# Side-chain recognition between a minibinder and a GNAT acetyltransferase

The target was a GNAT-family acetyltransferase from Finegoldia.

Target sequence: MRYRLYNADDYDSCCDLLRDSNMKYSFSEKSDAKLFEDIVKSESFCEDCTFVLEDGDAICGLVMFTRGRVRKFEGLLLSIFYIDDEHLSDDNVDLLVGSAVDDVMSRGVKFICVMGEPDVFTRFGFTRARDYGILCPFYVEDDYFMARCEDGFKTRGELSYAREFFE

Starting minibinder, 79 residues: GEEAIERRAKILKAFMYELVNLHPSPYGGLSKEVTVRFLEHAAEELKELARRARDPELIREILEIVEEVEESIEEVRAA

Backbone model:
Amino acid sequence: MRYRLYNADDYDSCCDLLRDSNMKYSFSEKSDAKLFEDIVKSESFCEDCTFVLEDGDAICGLVMFTRGRVRKFEGLLLSIFYIDDEHLSDDNVDLLVGSAVDDVMSRGVKFICVMGEPDVFTRFGFTRARDYGILCPFYVEDDYFMARCEDGFKTRGELSYAREFFE
Amino acid sequence: GEEAIERRAKILKAFMYELVNLHPSPYGGLSKEVTVRFLEHAAEELKELARRARDPELIREILEIVEEVEESIEEVRAA
Repeated sequence: MRYRLYNADDYDSCCDLLRDSNMKYSFSEKSDAKLFEDIVKSESFCEDCTFVLEDGDAICGLVMFTRGRVRKFEGLLLSIFYIDDEHLSDDNVDLLVGSAVDDVMSRGVKFICVMGEPDVFTRFGFTRARDYGILCPFYVEDDYFMARCEDGFKTRGELSYAREFFE
Repeated sequence: GEEAIERRAKILKAFMYELVNLHPSPYGGLSKEVTVRFLEHAAEELKELARRARDPELIREILEIVEEVEESIEEVRAA
């Protein structure tokens, strides 16, 4: 298993990977594959904040961070995370997500936000985003909207999502 | 005002689409129960927005979104 930065040669493989993920409902106009395609072509895309997991020559996992803002501060949103069923394990999640979070935080990113089950993200240093003054633009219970921030960071405002989430 | 109500309703519609596309897994996403709970809160907020709005066209638009959210709740429960 190999963790590395995404590059443009990976585009088709990442689209194929995400199309193999099940959409939850057939009526949805948004999917992770469509979101990935829209973001990669947008100004919200951060190529050096997108990472893949490989098994030999095959892409089996993807984590994508996109640019987000709270007031004047720019940070990141963990926007897409997927590992295919064959490779989904605690070790591979730690290798992909843990390494990616540590990597982007080491660059002095002020905050990373994520929405999801709190048990999953607490081991990667995420806590309630509200404790930093970062508010979800959607109604969620506090434990499900989380952030990891640089030491001493605080603010007060709503996270601005990339426009591709709202198309 | 009416503009704020309309903006909020659009945000809640986008939230519904995000919730229904999260993939439940032990490593991320949201469970069926949590997804339904968040959708129910979104539907209630949309209903409150419709009660506060004065423009008949905006009220109709919000109630159409409520219908979509309630339908999504039923589909999540059935999945």

The site on the target combined nonpolar side chains, including Phe27, Phe81, Met115 and Phe138, with acidic ones such as Asp32, Glu117 and Glu141. The binder met it with three helices and the loop joining the first two.

All structures and binding effects described here were computed, and none of the binders was made or assayed. Each mutant was built on the incumbent, the best design up to that point, and its substitutions were carried forward only if it replaced that design.

## 1. Y17T + H41I

Binder Tyr17, in helix 1, had no consistent partner, while His41, in helix 2, rested against target Tyr139. Replacing both was predicted to be harmful. The mutant could not be placed reliably on the target, so no contacts explained the result.

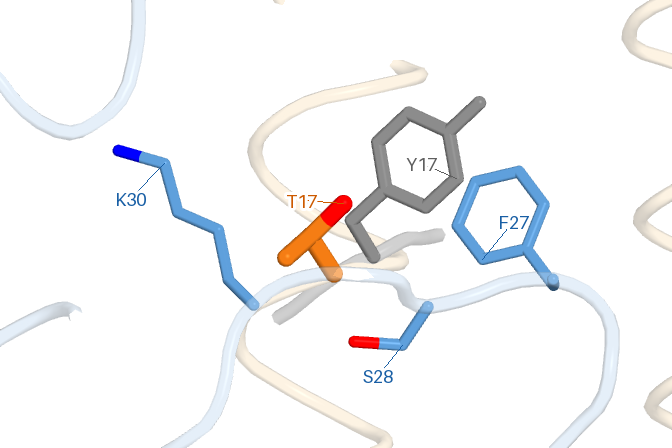
Y17T near target Phe27, Ser28 and Lys30, with the old side chain gray, the new one orange and target residues blue. Dashes in these pictures mark polar contacts in a single prediction; some don't hold up in repeat predictions, and the text doesn't count them.

## 2. Y27K

In the binder's loop, Tyr27 lay against target Phe81, Leu88 and Val93 and hydrogen-bonded to Asp90. Predicted affinity was about the same with lysine. A salt bridge to target Asp90 replaced those contacts and may have compensated for the lost ring.

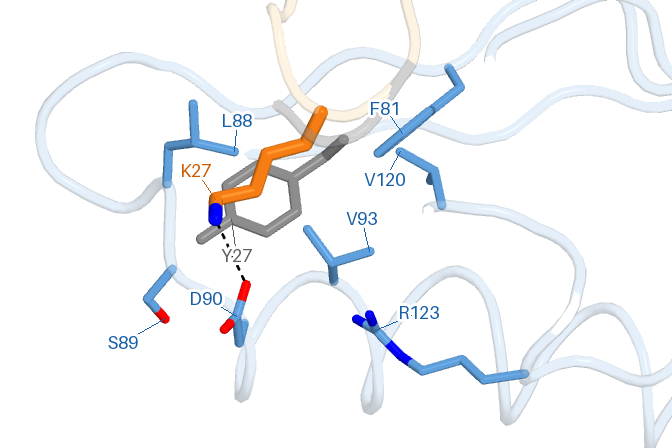
Y27K among target Phe81, Leu88, Asp90 and Val93.

## 3. N21R

Asn21, in binder helix 1, hydrogen-bonded to the backbone of target Lys30. With arginine the modelled interaction got stronger, and this mutant became the incumbent.

Arg21 extended along target Ser31, Asp32 and Leu35, forming a salt bridge with Asp32 and a hydrogen bond to the Ser79 backbone. Its length and charge probably let it use partners beyond asparagine's reach. Elsewhere, binder Leu22 met target Met115, and binder Gly28 gained a backbone hydrogen bond with target Glu117.

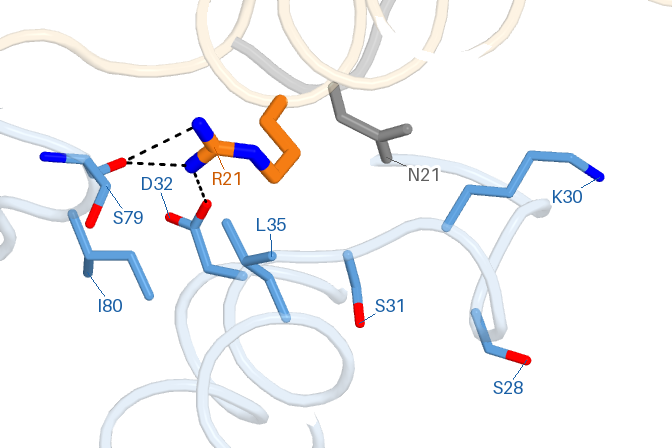
N21R with target Lys30, Ser31, Asp32, Leu35 and Ser79.

## 4. L22Y + S72I

Binder Leu22, in helix 1, touched target Met115, and binder Ser72, in helix 3, touched target Phe27. The mutant was expected to be a weaker binder. Ile72 kept its partner, but Tyr22 found none, and binder Arg21 lost some packing. The larger ring may have fitted poorly, although neither substitution was examined alone.

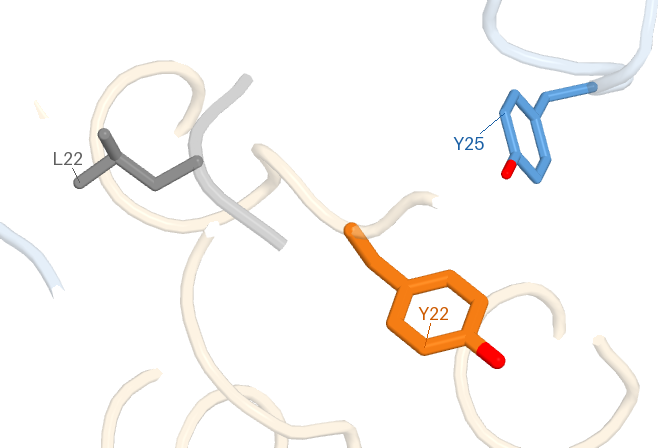
L22Y, with the old binder laid onto the new pose and target Tyr25 drawn.

## 5. L30P + V76E

Leu30, in the binder's loop, sat against target Gly116 and Tyr144; Val76, in helix 3, had no persistent contact. Predicted affinity decreased. Pro30 only grazed target Glu117, and Glu76 remained unengaged. Loss of leucine's packing was a plausible cause, though the added charge could also have mattered.

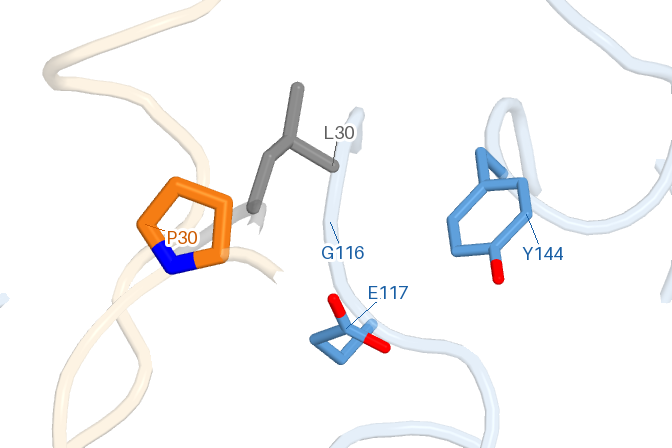
L30P beside target Gly116, Glu117 and Tyr144.

## 6. Y27V

In the incumbent, binder Tyr27 contacted target Phe81 and Leu88. Valine was predicted to be harmless. It kept both partners and also reached target Val93 and Val120, suggesting that this nonpolar patch did not require an aromatic ring.

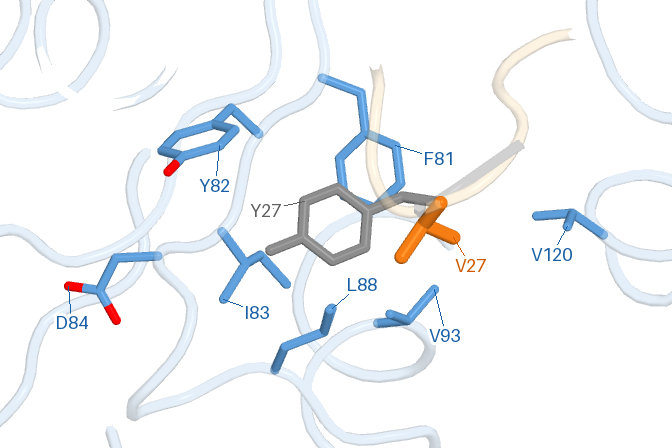
Y27V with target Phe81, Leu88, Val93 and Val120.

## 7. L30I + F38M

Binder Leu30 adjoined target Gly116 and Tyr144, while Phe38, in helix 2, covered target Tyr139, Val140, Glu141 and Tyr144. The modelled interaction was essentially unchanged. Both replacements preserved these contacts, and Ile30 added target Met115. Nonpolar side chains of comparable size apparently served equally well.

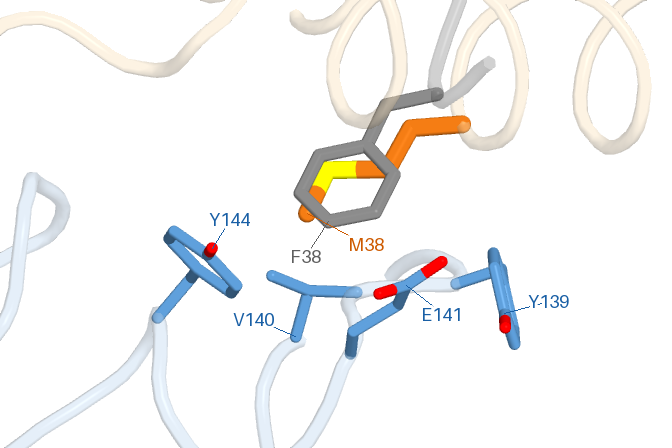
F38M beside target Tyr139, Val140, Glu141 and Tyr144.

## 8. K10W

Lys10, in binder helix 1, only brushed target Phe166. Tryptophan left predicted affinity about where it was. The large ring found no lasting partner, which suggested that the position lay at the margin of the interface.

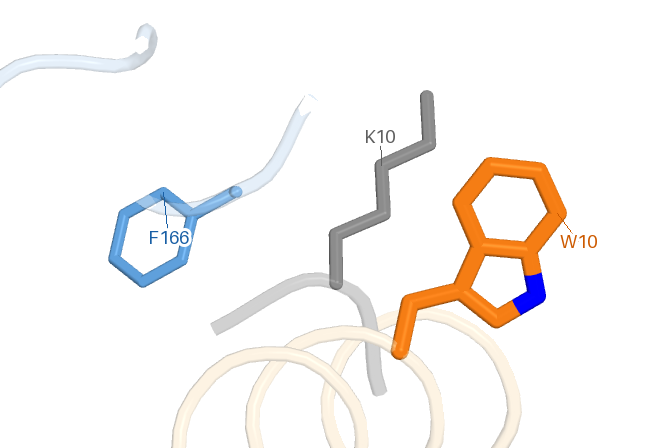
K10W and target Phe166.

## 9. G28D + E75S

Gly28, in the binder's loop, shared a backbone hydrogen bond with target Glu117, and Glu75, in helix 3, leaned on target Phe27. The pair was predicted to be harmless. Both contacts survived, the hydrogen bond presumably because it needed no particular side chain. Asp28 also met target Phe81, Val120 and Phe121, where the cost of partly burying a charge may have offset the extra packing.

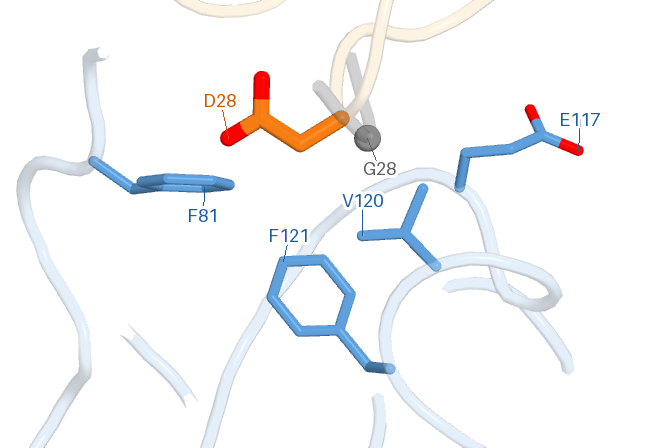
G28D among target Phe81, Glu117, Val120 and Phe121.

## 10. I11M

Ile11, in binder helix 1, lay against target Phe138 and Phe166. Methionine increased predicted affinity and was carried forward. Met11 touched the same rings, and neighbouring Leu12 now reached target Phe138 too. An unbranched, flexible chain with a polarizable sulfur may have fitted the aromatic surfaces more closely.

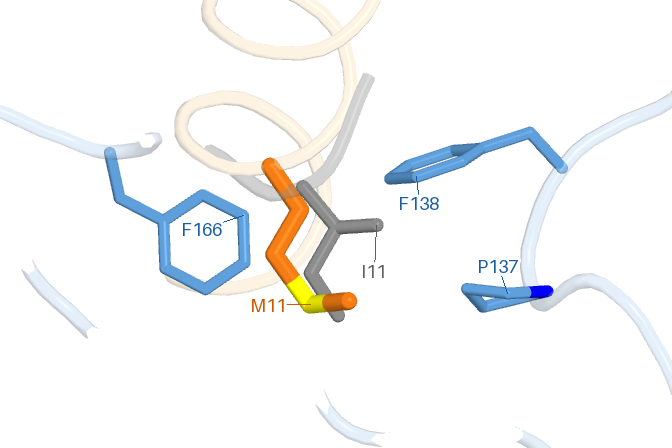
I11M with target Pro137, Phe138 and Phe166.

## 11. L19R + R37K

Binder Leu19, in helix 1, made glancing contact with target Met115, while Arg37, in helix 2, formed a salt bridge with target Glu141. The modelled interaction got much weaker.

Lys37 retained the bridge and Arg19 pressed against target Met115, but the binder shifted, and its Arg21 lost the hydrogen bond to target Ser79. A charge beside nonpolar Met115 may have disturbed the fit, though the two effects were not separated.

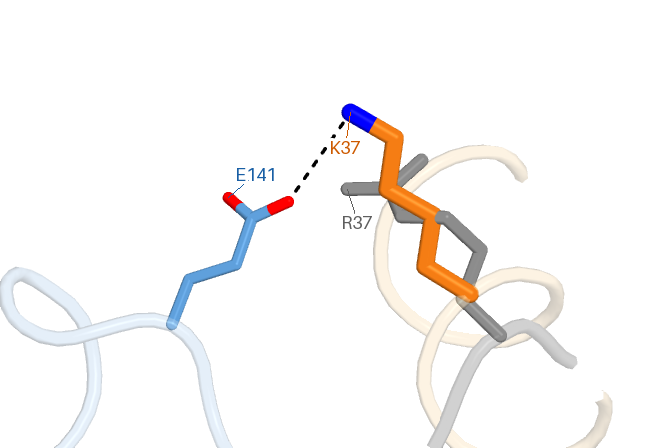
R37K opposite target Glu141.

## 12. L30F

Binder Leu30 again began against target Gly116 and Tyr144. Phenylalanine was predicted to be harmful. It kept both partners and added target Met115, but binder Leu12 lost touch with target Phe138. The rigid ring was perhaps too bulky to fit without cost elsewhere.

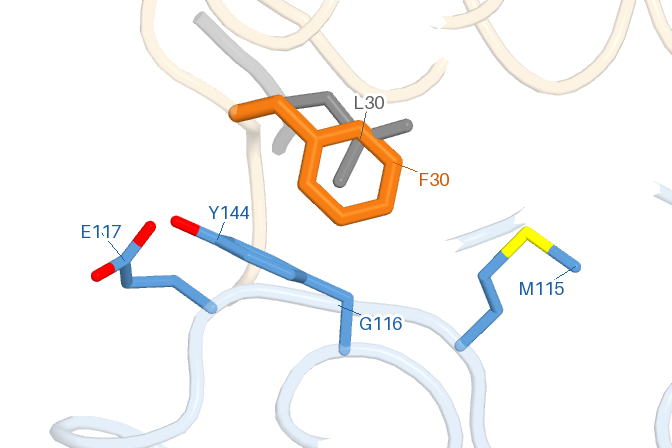
L30F with target Met115, Gly116, Glu117 and Tyr144.

## 13. Y27F

This substitution removed the hydroxyl from binder Tyr27, then in contact with target Phe81, Leu88 and Val93. The mutant was expected to bind about as well as the incumbent. Phenylalanine kept the same partners, implying that the hydroxyl contributed little.

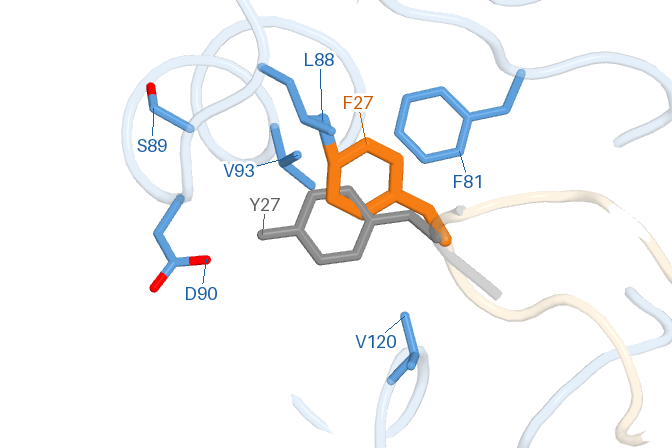
Y27F among target Phe81, Leu88, Asp90 and Val93.

## 14. R37M

Binder Arg37 paired its positive charge with target Glu141. With methionine, predicted affinity decreased. Met37 still lay alongside the glutamate but could not form a salt bridge, so charge rather than mere contact probably gave this position its value.

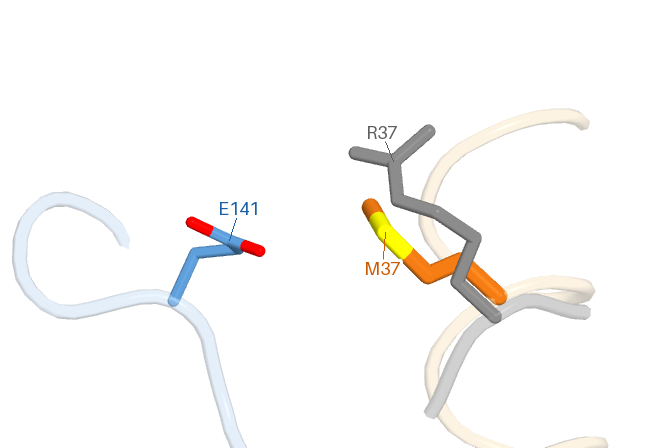
R37M opposite target Glu141.

## 15. A14G + Y17H

In binder helix 1, Ala14 touched target Phe166, and Tyr17 by now rested on target Lys30. Together the substitutions were predicted to be helpful, and both entered the incumbent.

His17 contacted and hydrogen-bonded to target Ser28, whereas Gly14 only skimmed target Phe165 and Phe166. Binder Val76 and Ala79 also reached target Tyr25, although some helix 1 packing was lost. Either the new polar contact or the room left by glycine could have been responsible.

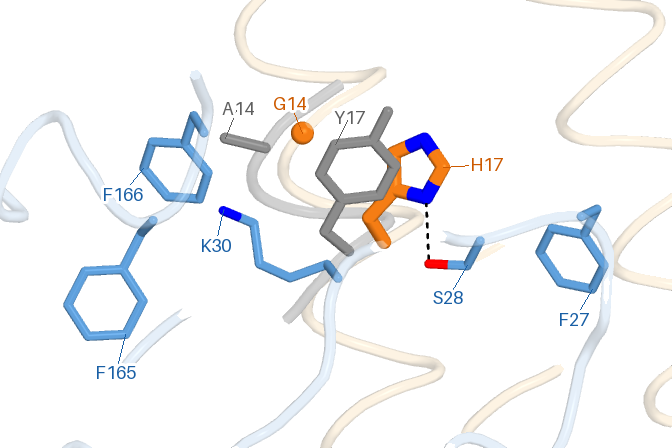
Y17H and A14G with target Ser28, Lys30, Phe165 and Phe166.

## 16. L12R + R21V

Binder Leu12 touched target Phe138, while binder Arg21 held its salt bridge to target Asp32 and its hydrogen bond to the Ser79 backbone. The mutant was expected to be a far weaker binder.

Arg12 still met the ring, but Val21 offered only packing against target Ser31 and Asp32. The binder moved, and its His17 parted from target Ser28. Losing the polar links of Arg21 probably mattered, though the new charge at position 12 may have contributed.

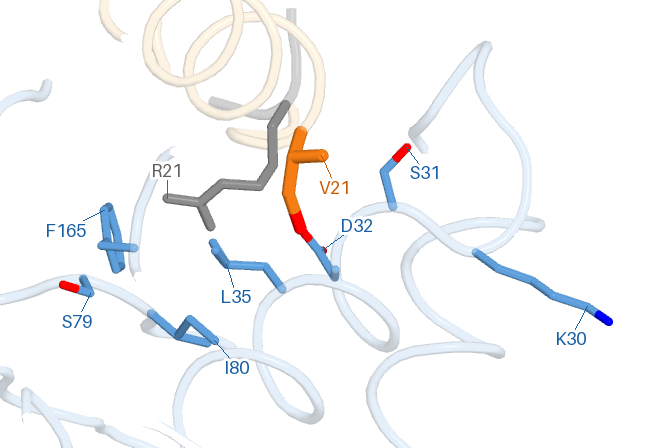
R21V with target Lys30, Ser31, Asp32, Leu35 and Ser79.

## 17. F15V + H41W

Binder Phe15, in helix 1, spanned target Met115 and Phe138, and binder His41 adjoined target Tyr139. Predicted affinity hardly moved. Val15 exchanged target Met115 for Phe166, while Trp41 spread across target Tyr139, Val140 and Glu141. Binder Met11 and Leu12 both left target Phe138, so gains and losses may have cancelled.

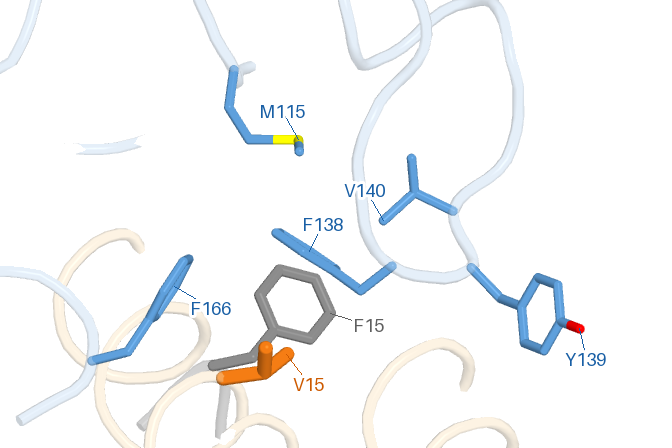
F15V among target Met115, Phe138, Val140 and Phe166.

## 18. P24Y + S31P

Binder Pro24, at the end of helix 1, touched target Lys24, while Ser31, in the binder's loop, scarcely reached target Glu117. The modelled interaction got stronger, and the mutant became the incumbent.

Tyr24 contacted target Lys24 and Phe27, Pro31 settled against target Tyr144, and binder Gly29 formed a backbone hydrogen bond with target Glu117. Added aromatic packing, a stiffer loop, or both could have accounted for the gain.

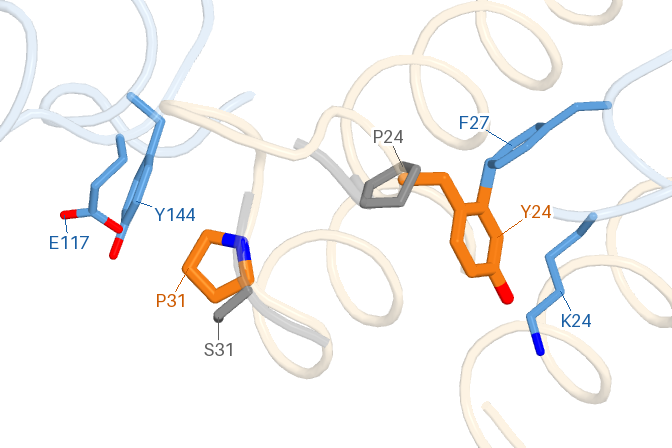
P24Y and S31P with target Lys24, Phe27, Glu117 and Tyr144.

## What the target wanted from a binder

The best design carried I11M + A14G + Y17H + N21R + P24Y + S31P. It was expected to be a far stronger binder than the starting design, and its interface was modelled with confidence.

Final sequence: GEEAIERRAKMLKGFMHELVRLHYSPYGGLPKEVTVRFLEHAAEELKELARRARDPELIREILEIVEEVEESIEEVRAA

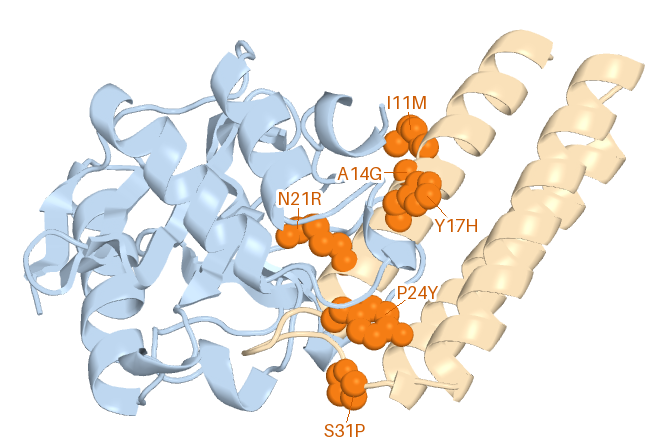
The final complex, with the target pale blue, the binder pale orange and side chains that differ from the start as orange spheres.

The predictions favored long, positively charged side chains at two binder positions: Arg21, reaching target Asp32 and the Ser79 backbone, and Arg37, facing target Glu141. They also favored nonpolar cover for target Met115 and Phe138, supplied by binder Met11, Leu12, Phe15 and Leu22, with methionine preferred to isoleucine at 11. Binder positions 38 and 41 covered the region around target Tyr139 and, in paired substitutions, accepted methionine and tryptophan respectively.

In the binder's loop, the favored arrangement combined backbone hydrogen bonds to target Glu117 with a medium-sized aliphatic residue at 30, against target Tyr144. Gly14 with His17, and Tyr24 with Pro31, were supported only as pairs. Binder position 27 tolerated lysine, valine and phenylalanine despite lying in the interface.

The predictions argued against removing the charge at binder position 37 or placing an aromatic ring at 30. Less certainly, because each came with a second substitution, they disfavored valine at 21, arginine at 12 or 19, tyrosine at 22 and proline at 30.